# Side-chain swaps in a minibinder against ribulose-phosphate 3-epimerase

The starting design was a 94-residue minibinder that laid its first two helices across a bacterial ribulose-phosphate 3-epimerase, on a surface formed by loops and the adjoining helices and strands.

Target sequence: MIKVAPSLLSADFSCLLRDVKRVEEAGADYLHLDVMDGHFVPNITFGPPVIAALRPQSHLVFDVHLMIEAPERYIKDFVDAGADLITVHVEACRHLHRTLTAIKENGCRAGVALNPATPPQAVEYVLDLVDLVLVMSVNPGFGGQSFIPAVLPKISLLRSWIEERGLAVEIAVDGGVNRQTAPMVVKAGATVLVAGTAVFGAPDPRVVIQEFKSI

Starting binder sequence: SEKFNQYVINELEYAREEAERTGDAKAAFRNIYKLLKWLIPPEKREELKEIIDLLIEGNLKEGAEKLKKILEENGVDERVIKAAMAVIDVFINQ

Predicted structure:
Amino acid sequence: MIKVAPSLLSADFSCLLRDVKRVEEAGADYLHLDVMDGHFVPNITFGPPVIAALRPQSHLVFDVHLMIEAPERYIKDFVDAGADLITVHVEACRHLHRTLTAIKENGCRAGVALNPATPPQAVEYVLDLVDLVLVMSVNPGFGGQSFIPAVLPKISLLRSWIEERGLAVEIAVDGGVNRQTAPMVVKAGATVLVAGTAVFGAPDPRVVIQEFKSI
Amino acid sequence: SEKFNQYVINELEYAREEAERTGDAKAAFRNIYKLLKWLIPPEKREELKEIIDLLIEGNLKEGAEKLKKILEENGVDERVIKAAMAVIDVFINQ
């Protein structure tokens, strides 16, 4: 029921495949791939070449999170690199519906993300188009930030809309997800837990992933 | 590997279900290409793309036969081939 998506942002970038295999063997469901361009967020991470290098070596679902300006320009590049899910930010898309449609038309699952201050109404009319809504519980750009509890009512409202409409849309939460905060977001209606330091920084990621899945 | 084949099978099953729900043949065949290109030698990817283009153009029977052949010739797991054919079958029987 609960899916765990370790965030590659918190991996050892000098040993990416080792860390990916470590979370695979620990029972992760998704690999959360944080793509940052230095414009939408004040950090630069990686892109299609790194993703393509990992794709044939991992059986995880590749959950590509685009924290970039003008993401519509790069959809094909990320599909070709092996993305299974491409999530774009509402705040980065002048034409959100068109961009989500383009992701689906390229044979890829589509997701939409909201920054902490963005109201859930911003995605109200695309919920039937997407496979996943990502609620940011920190401001995007860096790992290790503290969870923002103010997003909890947003998660609950999104869950209620999804249920009322009979939609098969997952709610993911990214930012400050750990042993203490995960129960809070699951109770609010999240079903996908994006966790960075809580997983990669753990002595045994199997223990953390199992705890999350049993909530 | 076995785990990678199972991942591909699972994603092809999602693609079949999505094709049945939406009727979008072009998206379905692009999904097949996106998944299968990782199971064949890189030098064969252009040939695979041309076969997918046949499917997109509506040459479903010819495209399906060529797809099966290239996958078999390159040693792709029979369960993966079956799952890929099932996506195409959504549109052959319409």

Along binder helix 1, Lys3, Phe4 and Tyr7 met the target between Arg55 and His59, while Glu11 and Tyr14 engaged the target's Arg109. Binder helix 2 ran from Ala27, Arg30 and Asn31, beside target residues Glu105 to Gly107, through Lys34 and Lys37 to Trp38, which rested against two target helices.

Each variant was made from the best design so far, called the working design, and compared with it. All structures were computational predictions, and all outcomes came from scoring their interfaces rather than from measurement.

## 1. Arg21→Asp, Arg30→Met and Asn31→Asp

The swaps Arg21→Asp, Arg30→Met and Asn31→Asp together had a strongly negative predicted effect. In the starting binder, Arg30 and Asn31 hydrogen-bonded to the target backbone at Glu105 and Gly107, respectively, and Arg21 lay near the target's similarly charged Lys104. The variant could not be placed reliably and was set aside. Neither methionine nor charged aspartate can donate a side-chain hydrogen bond to a backbone carbonyl, which may have mattered, although no swap was isolated.

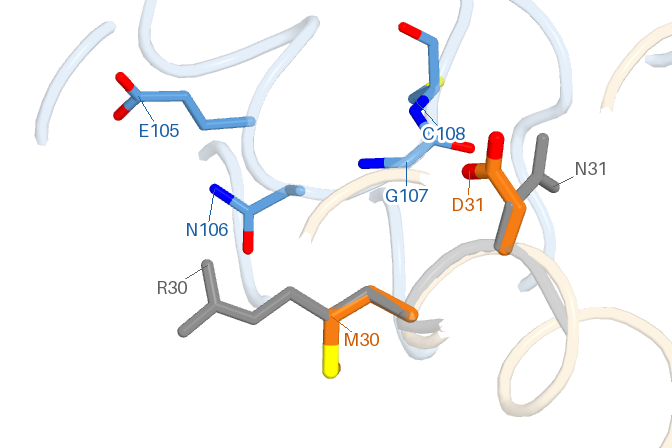
Arg30→Met and Asn31→Asp overlaid on the earlier pose, with old side chains in gray, new ones in orange and target residues Glu105 to Cys108 in blue. The close-ups each come from a single predicted structure, whose polar contacts are dashed; the text follows the consensus of the predictions, so the two can differ.

## 2. Ala27→Lys

Ala27→Lys, in helix 2, was predicted to be very harmful. The alanine had rested against the target's Glu105, whereas the lysine brought a positive charge close to the target's Lys104. The binder's Asn31 also lost its hydrogen bond to the target backbone. Repulsion, added bulk or both probably disturbed this end of the helix, and the alanine was kept.

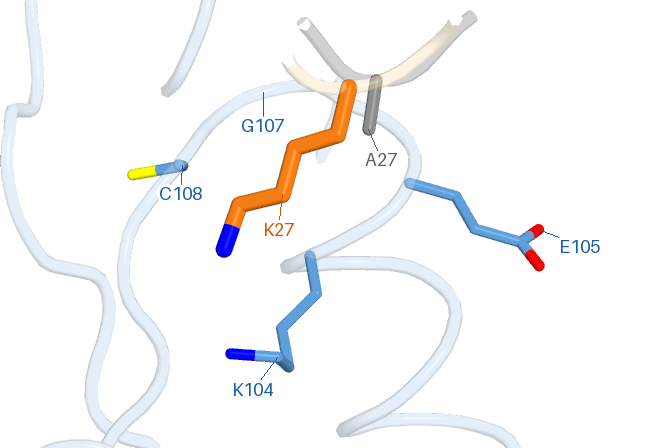
Ala27→Lys beside target residues Lys104, Glu105, Gly107 and Cys108.

## 3. Glu18→Tyr, Ala27→Val and Asn31→Asp

Combining Glu18→Tyr, Ala27→Val and Asn31→Asp gave a variant that was far inferior by the score. The tyrosine removed the charge behind a salt bridge to the target's Lys104, the valine added bulk beside its Glu105, and the aspartate replaced the amide bonded to its Gly107 backbone. With no dependable model of the complex, the loss could not be apportioned, and none of the swaps was retained.

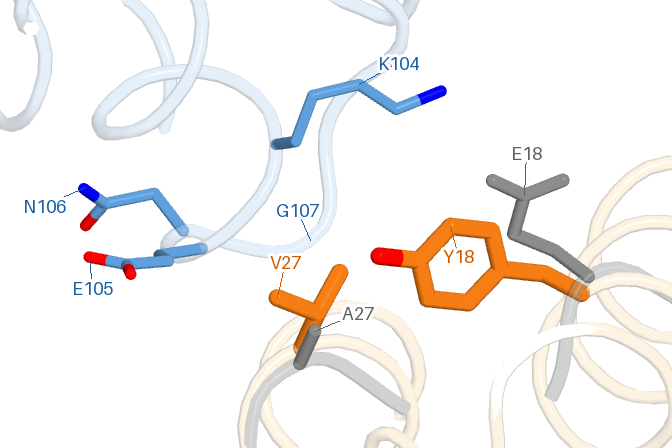
Ala27→Val and Glu18→Tyr superimposed on the earlier pose, with target residues Lys104 to Gly107.

## 4. Lys34→Val

For Lys34→Val alone, the predicted effect was strongly negative. From the middle of the helix 2 contact face, the lysine had touched the target's Val79, hydrogen-bonded to its Ala83 backbone and formed a salt bridge with its Asp84. Valine can make neither polar interaction, and its branched side chain is less suited to a helix. Either drawback might explain why no convincing binding arrangement emerged. The swap was dropped.

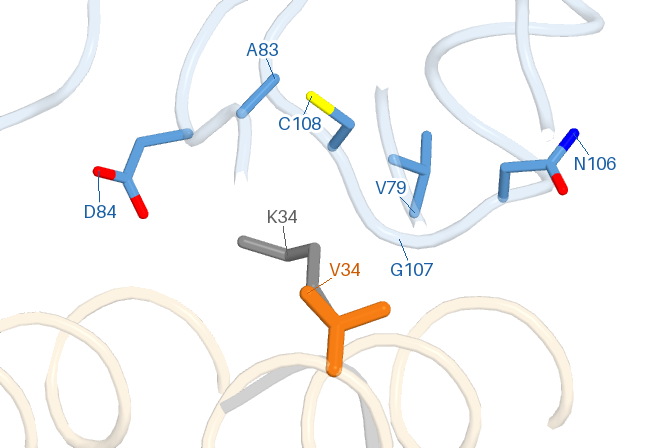
Lys34→Val overlaid on the earlier pose, among target residues including Val79, Ala83 and Asp84.

## 5. Glu11→Phe, Lys34→Arg and Leu35→Phe

Glu11→Phe, Lys34→Arg and Leu35→Phe were jointly predicted to be very harmful. The binder's Glu11 had formed a salt bridge with target Arg109 despite lying near target Asp84, which the binder's Leu35 only grazed. Although arginine preserved the charge at position 34, the variant had no reliable placement and was discarded. Loss of the Glu11 charge pair and crowding by larger side chains were both plausible causes.

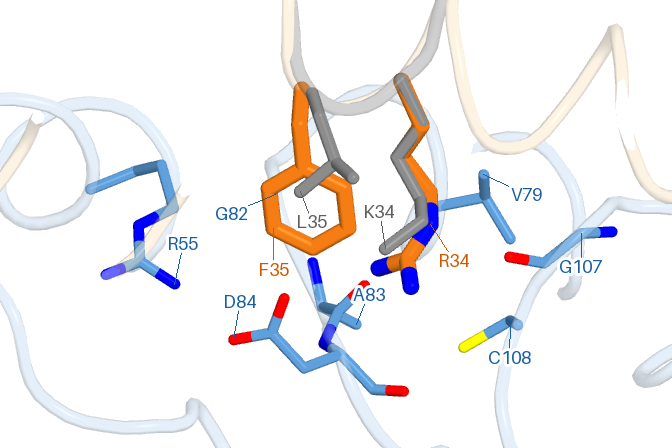
Lys34→Arg and Leu35→Phe set on the earlier pose, near target residues including Arg55, Val79 and Asp84.

## 6. Trp38→Phe

The Trp38→Phe variant was markedly inferior by the score. This helix 2 tryptophan had spread across the target's Ala52, Arg55, Pro56, Ala81 and Gly82. With phenylalanine, the binder's position became uncertain, suggesting that a single aromatic ring could not cover the patch as the broader indole did. Tryptophan stayed.

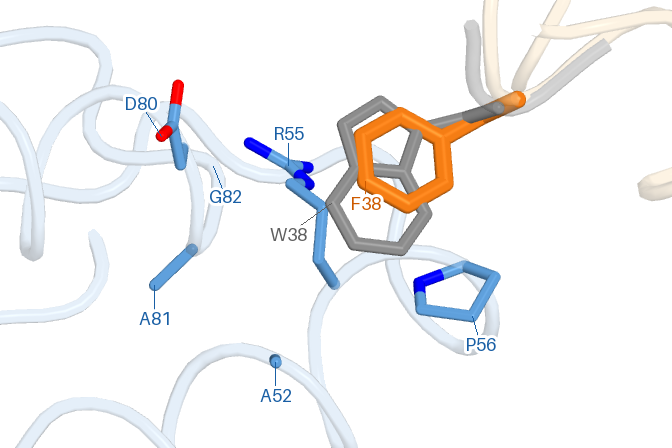
Trp38→Phe with target residues Ala52, Arg55, Pro56 and Asp80 to Gly82.

## 7. Tyr14→Met

On helix 1, Tyr14→Met had a large negative predicted effect. The tyrosine had lain against the target's Arg109 and hydrogen-bonded to its Asp131. Methionine offers neither a flat ring for the arginine nor a hydroxyl for the carboxylate, which may be why no trustworthy complex was obtained. The starting sequence remained the working design.

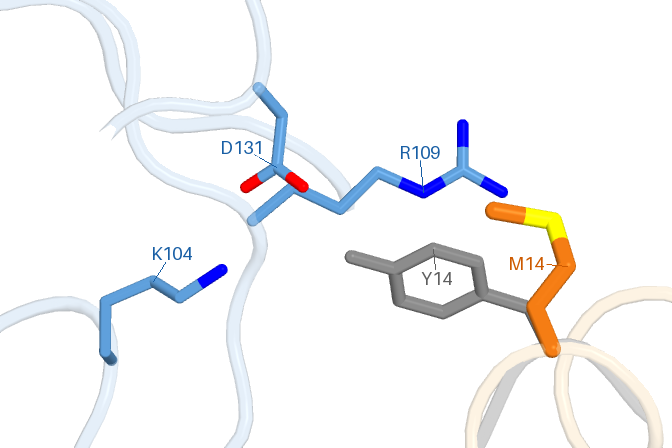
Tyr14→Met superimposed on the earlier pose, with target residues Lys104, Arg109 and Asp131.

## 8. Arg30→Lys, Asn31→Arg and Leu54→Glu

Arg30→Lys, Asn31→Arg and Leu54→Glu were together predicted to be helpful, and all three entered the working design. The binder's Lys30 still touched target Asn106 but lacked the arginine's hydrogen bond to the Glu105 backbone. The new Arg31 preserved the bond to the target's Gly107 backbone and extended its packing to Cys108, while approaching the positive charge of target Arg109. Binder position 54, in helix 3, made no persistent target contact before or after. The longer reach of Arg31 was a plausible source of the gain, but the three contributions were not separated.

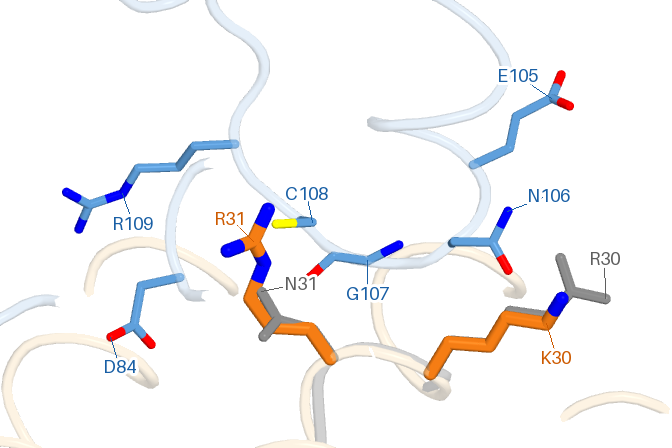
Asn31→Arg and Arg30→Lys beside target residues Asp84 and Glu105 to Arg109.

## 9. Lys3→Phe

With Lys3→Phe, near the start of helix 1, the predicted effect was negative. Both side chains leaned on the target's His59, so the contacts did not explain the difference. The working design kept its lysine.

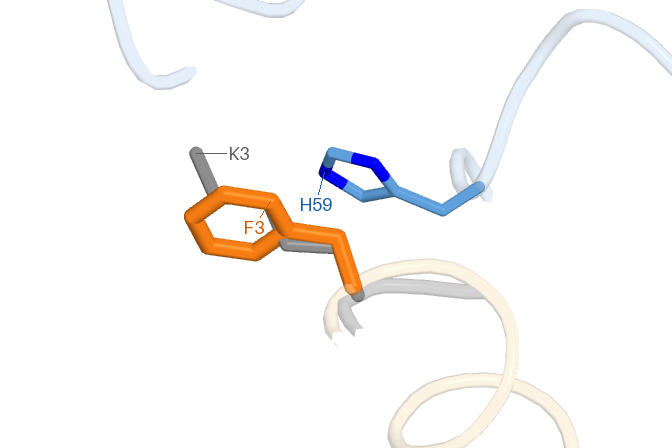
Lys3→Phe next to the target's His59.

## 10. Phe4→Tyr

Phe4→Tyr was predicted to be harmless, though of no clear benefit. Like phenylalanine, tyrosine lay against the target's Pro56 and Ser58, and it also reached His59. The shared ring presumably supplied the useful packing, since the added hydroxyl made no hydrogen bond to the target. The swap was not carried forward.

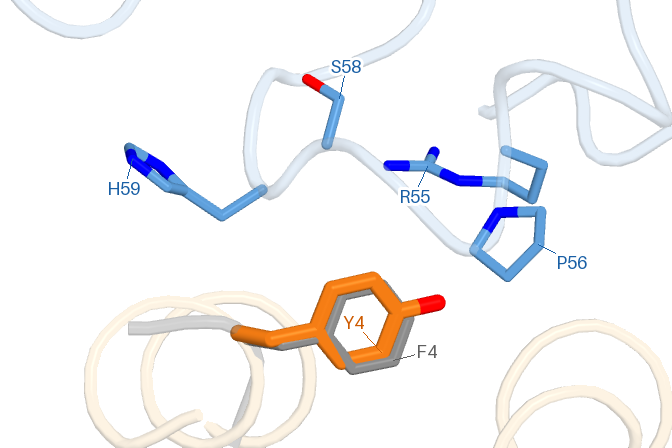
Phe4→Tyr with target residues Arg55, Pro56, Ser58 and His59.

## 11. Lys34→Asn

Lys34→Asn produced a variant that was superior by the score and became the working design. Asparagine kept the contact with target Val79 but gave up the hydrogen bond to Ala83 and the salt bridge to Asp84. The binder's Arg31 now paired with target Asp84 instead, releasing its bond to the Gly107 backbone. Arg31 thus appeared to take over the lysine's role as a partner for the acid. No such substitute had been present in variant 4, although that comparison also involved a different replacement residue.

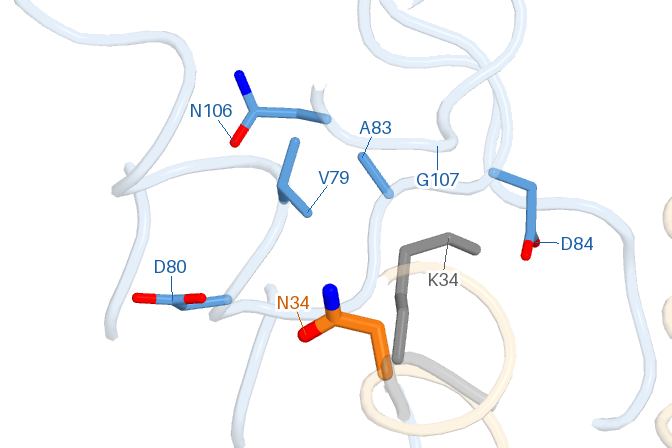
Lys34→Asn among target residues including Val79, Ala83, Asp84 and Gly107.

## 12. Lys30→Glu, Arg31→Tyr and Lys37→Arg

The helix 2 swaps Lys30→Glu, Arg31→Tyr and Lys37→Arg had a strongly negative predicted effect. In the working design, Lys30 touched target Asn106, Arg31 paired with target Asp84, and Lys37 bonded to the backbone of target Asp80. The variant could not be positioned with confidence and was rejected. Removing two positive charges, including the partner of Asp84, was a likely contributor, though no swap was tested alone.

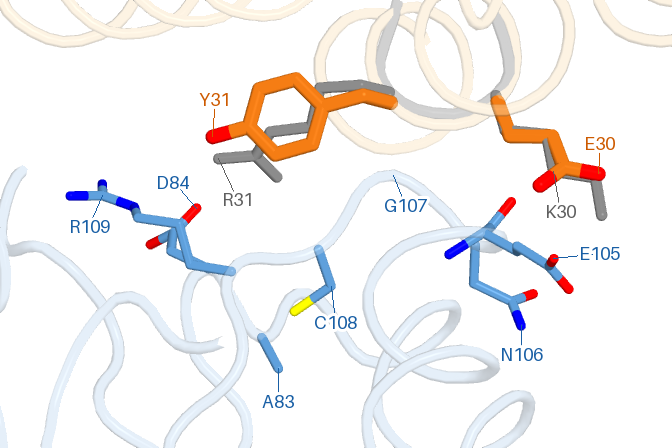
Arg31→Tyr and Lys30→Glu overlaid on the earlier pose, with target residues including Asp84, Asn106 and Gly107.

## 13. Glu18→Ser, Asn34→Val and Leu35→Ile

A variant carrying Glu18→Ser, Asn34→Val and Leu35→Ile was inferior by the score and was not adopted. Serine removed a negative charge near target Asp131, and isoleucine lost a marginal contact with target Asp84. Valine touched the target's Val79 and Gly107. Elsewhere, the binder's Arg31 regained its backbone hydrogen bond, but its Phe4 and Ala27 lost contact with target Pro56 and Glu105, respectively. These mixed changes identified no single cause. Unlike in variant 4, valine was compatible with a defined complex, perhaps because Arg31 was present.

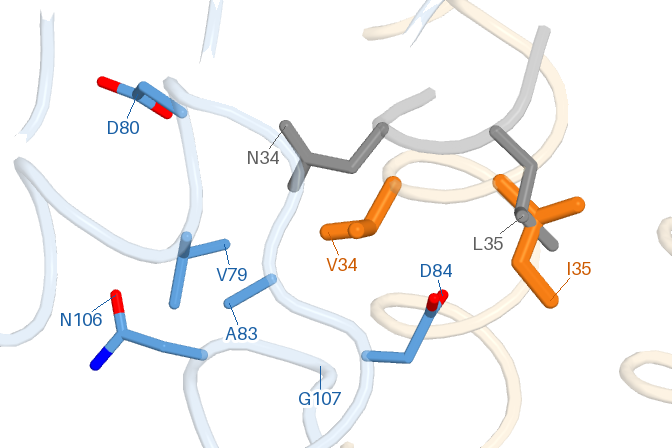
Asn34→Val and Leu35→Ile near target residues including Val79, Asp84 and Gly107.

## 14. Asn34→Gln

The predicted effect of Asn34→Gln was roughly neutral. The longer amide stayed against target Val79 and added a hydrogen bond to target Asp80, while the binder's Trp38 lost contact with target Ala81. The gain and loss may have offset each other, and asparagine was retained.

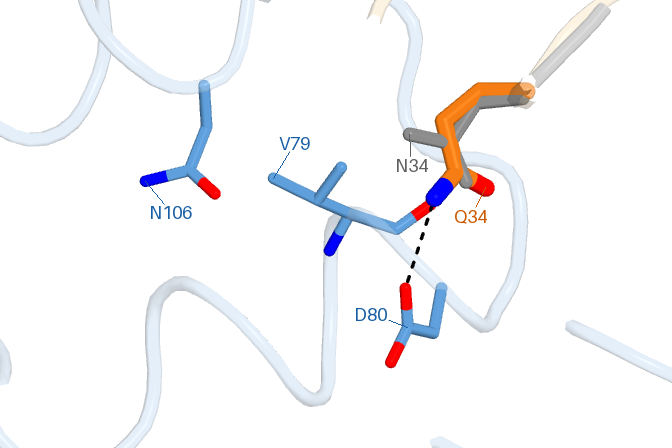
Asn34→Gln with target residues Val79, Asp80 and Asn106.

## 15. Tyr7→Gln, Glu11→Asp and Ala27→Ile

Together, Tyr7→Gln, Glu11→Asp and Ala27→Ile were predicted to be very harmful. The tyrosine had hydrogen-bonded to the target's Arg55 and Asp84, whereas glutamine merely touched its His59 and Val61. The aspartate preserved the salt bridge to target Arg109, and the isoleucine contacted target Lys104 as well as Glu105. The binder's Arg31 also lost its salt bridge. Depriving target Asp84 of both polar partners offered a reasonable explanation, without proving which swap was responsible. The working design was left unchanged.

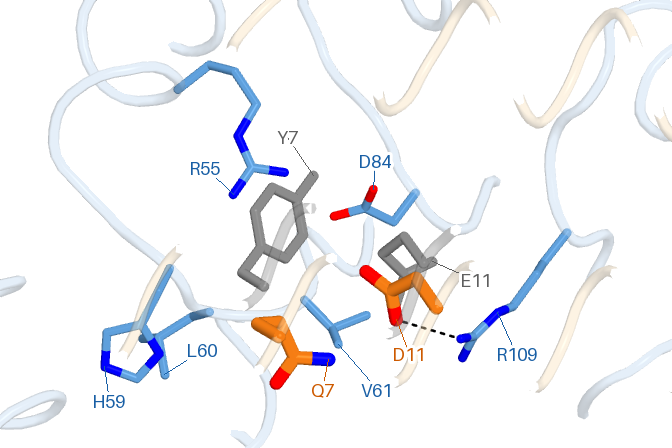
Tyr7→Gln and Glu11→Asp among target residues including Arg55, His59, Asp84 and Arg109.

## The final design and what the target favored

Variant 11 was the best design overall and far superior to the start by the score. It carried Arg30→Lys, Asn31→Arg, Lys34→Asn and Leu54→Glu, and its interface was predicted with confidence.

Final binder sequence: SEKFNQYVINELEYAREEAERTGDAKAAFKRIYNLLKWLIPPEKREELKEIIDELIEGNLKEGAEKLKKILEENGVDERVIKAAMAVIDVFINQ

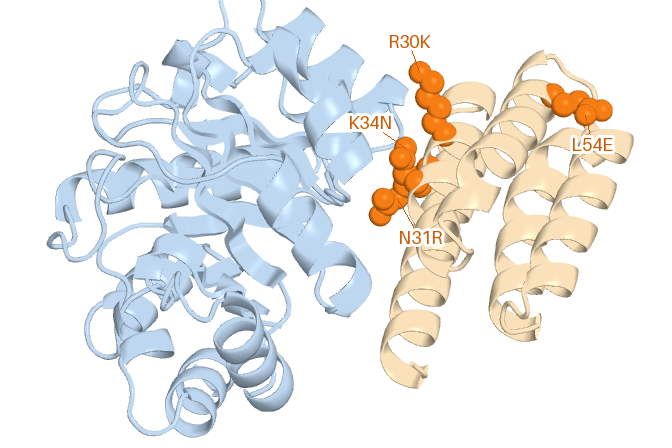
The final complex, with the target in pale blue, the binder in pale orange and the side chains that differ from the start as orange spheres.

On binder helix 1, the predictions favored lysine over phenylalanine at position 3, either phenylalanine or tyrosine at position 4, and Tyr14 against the target's Arg109 and Asp131. They also supported keeping the binder's Tyr7 for its hydrogen bonds and Glu11 for its salt bridge, although that evidence came only from combined swaps.

On helix 2, they favored the broad ring of Trp38 and a positive partner for the target's Asp84, best supplied by Arg31 with asparagine or glutamine at binder position 34. Lysines at positions 30 and 37 completed this face. The predictions argued against shrinking Trp38, removing the ring and hydroxyl of Tyr14, replacing the small Ala27 with lysine beside the target's Lys104, or leaving the target's Asp84 without a complementary charge.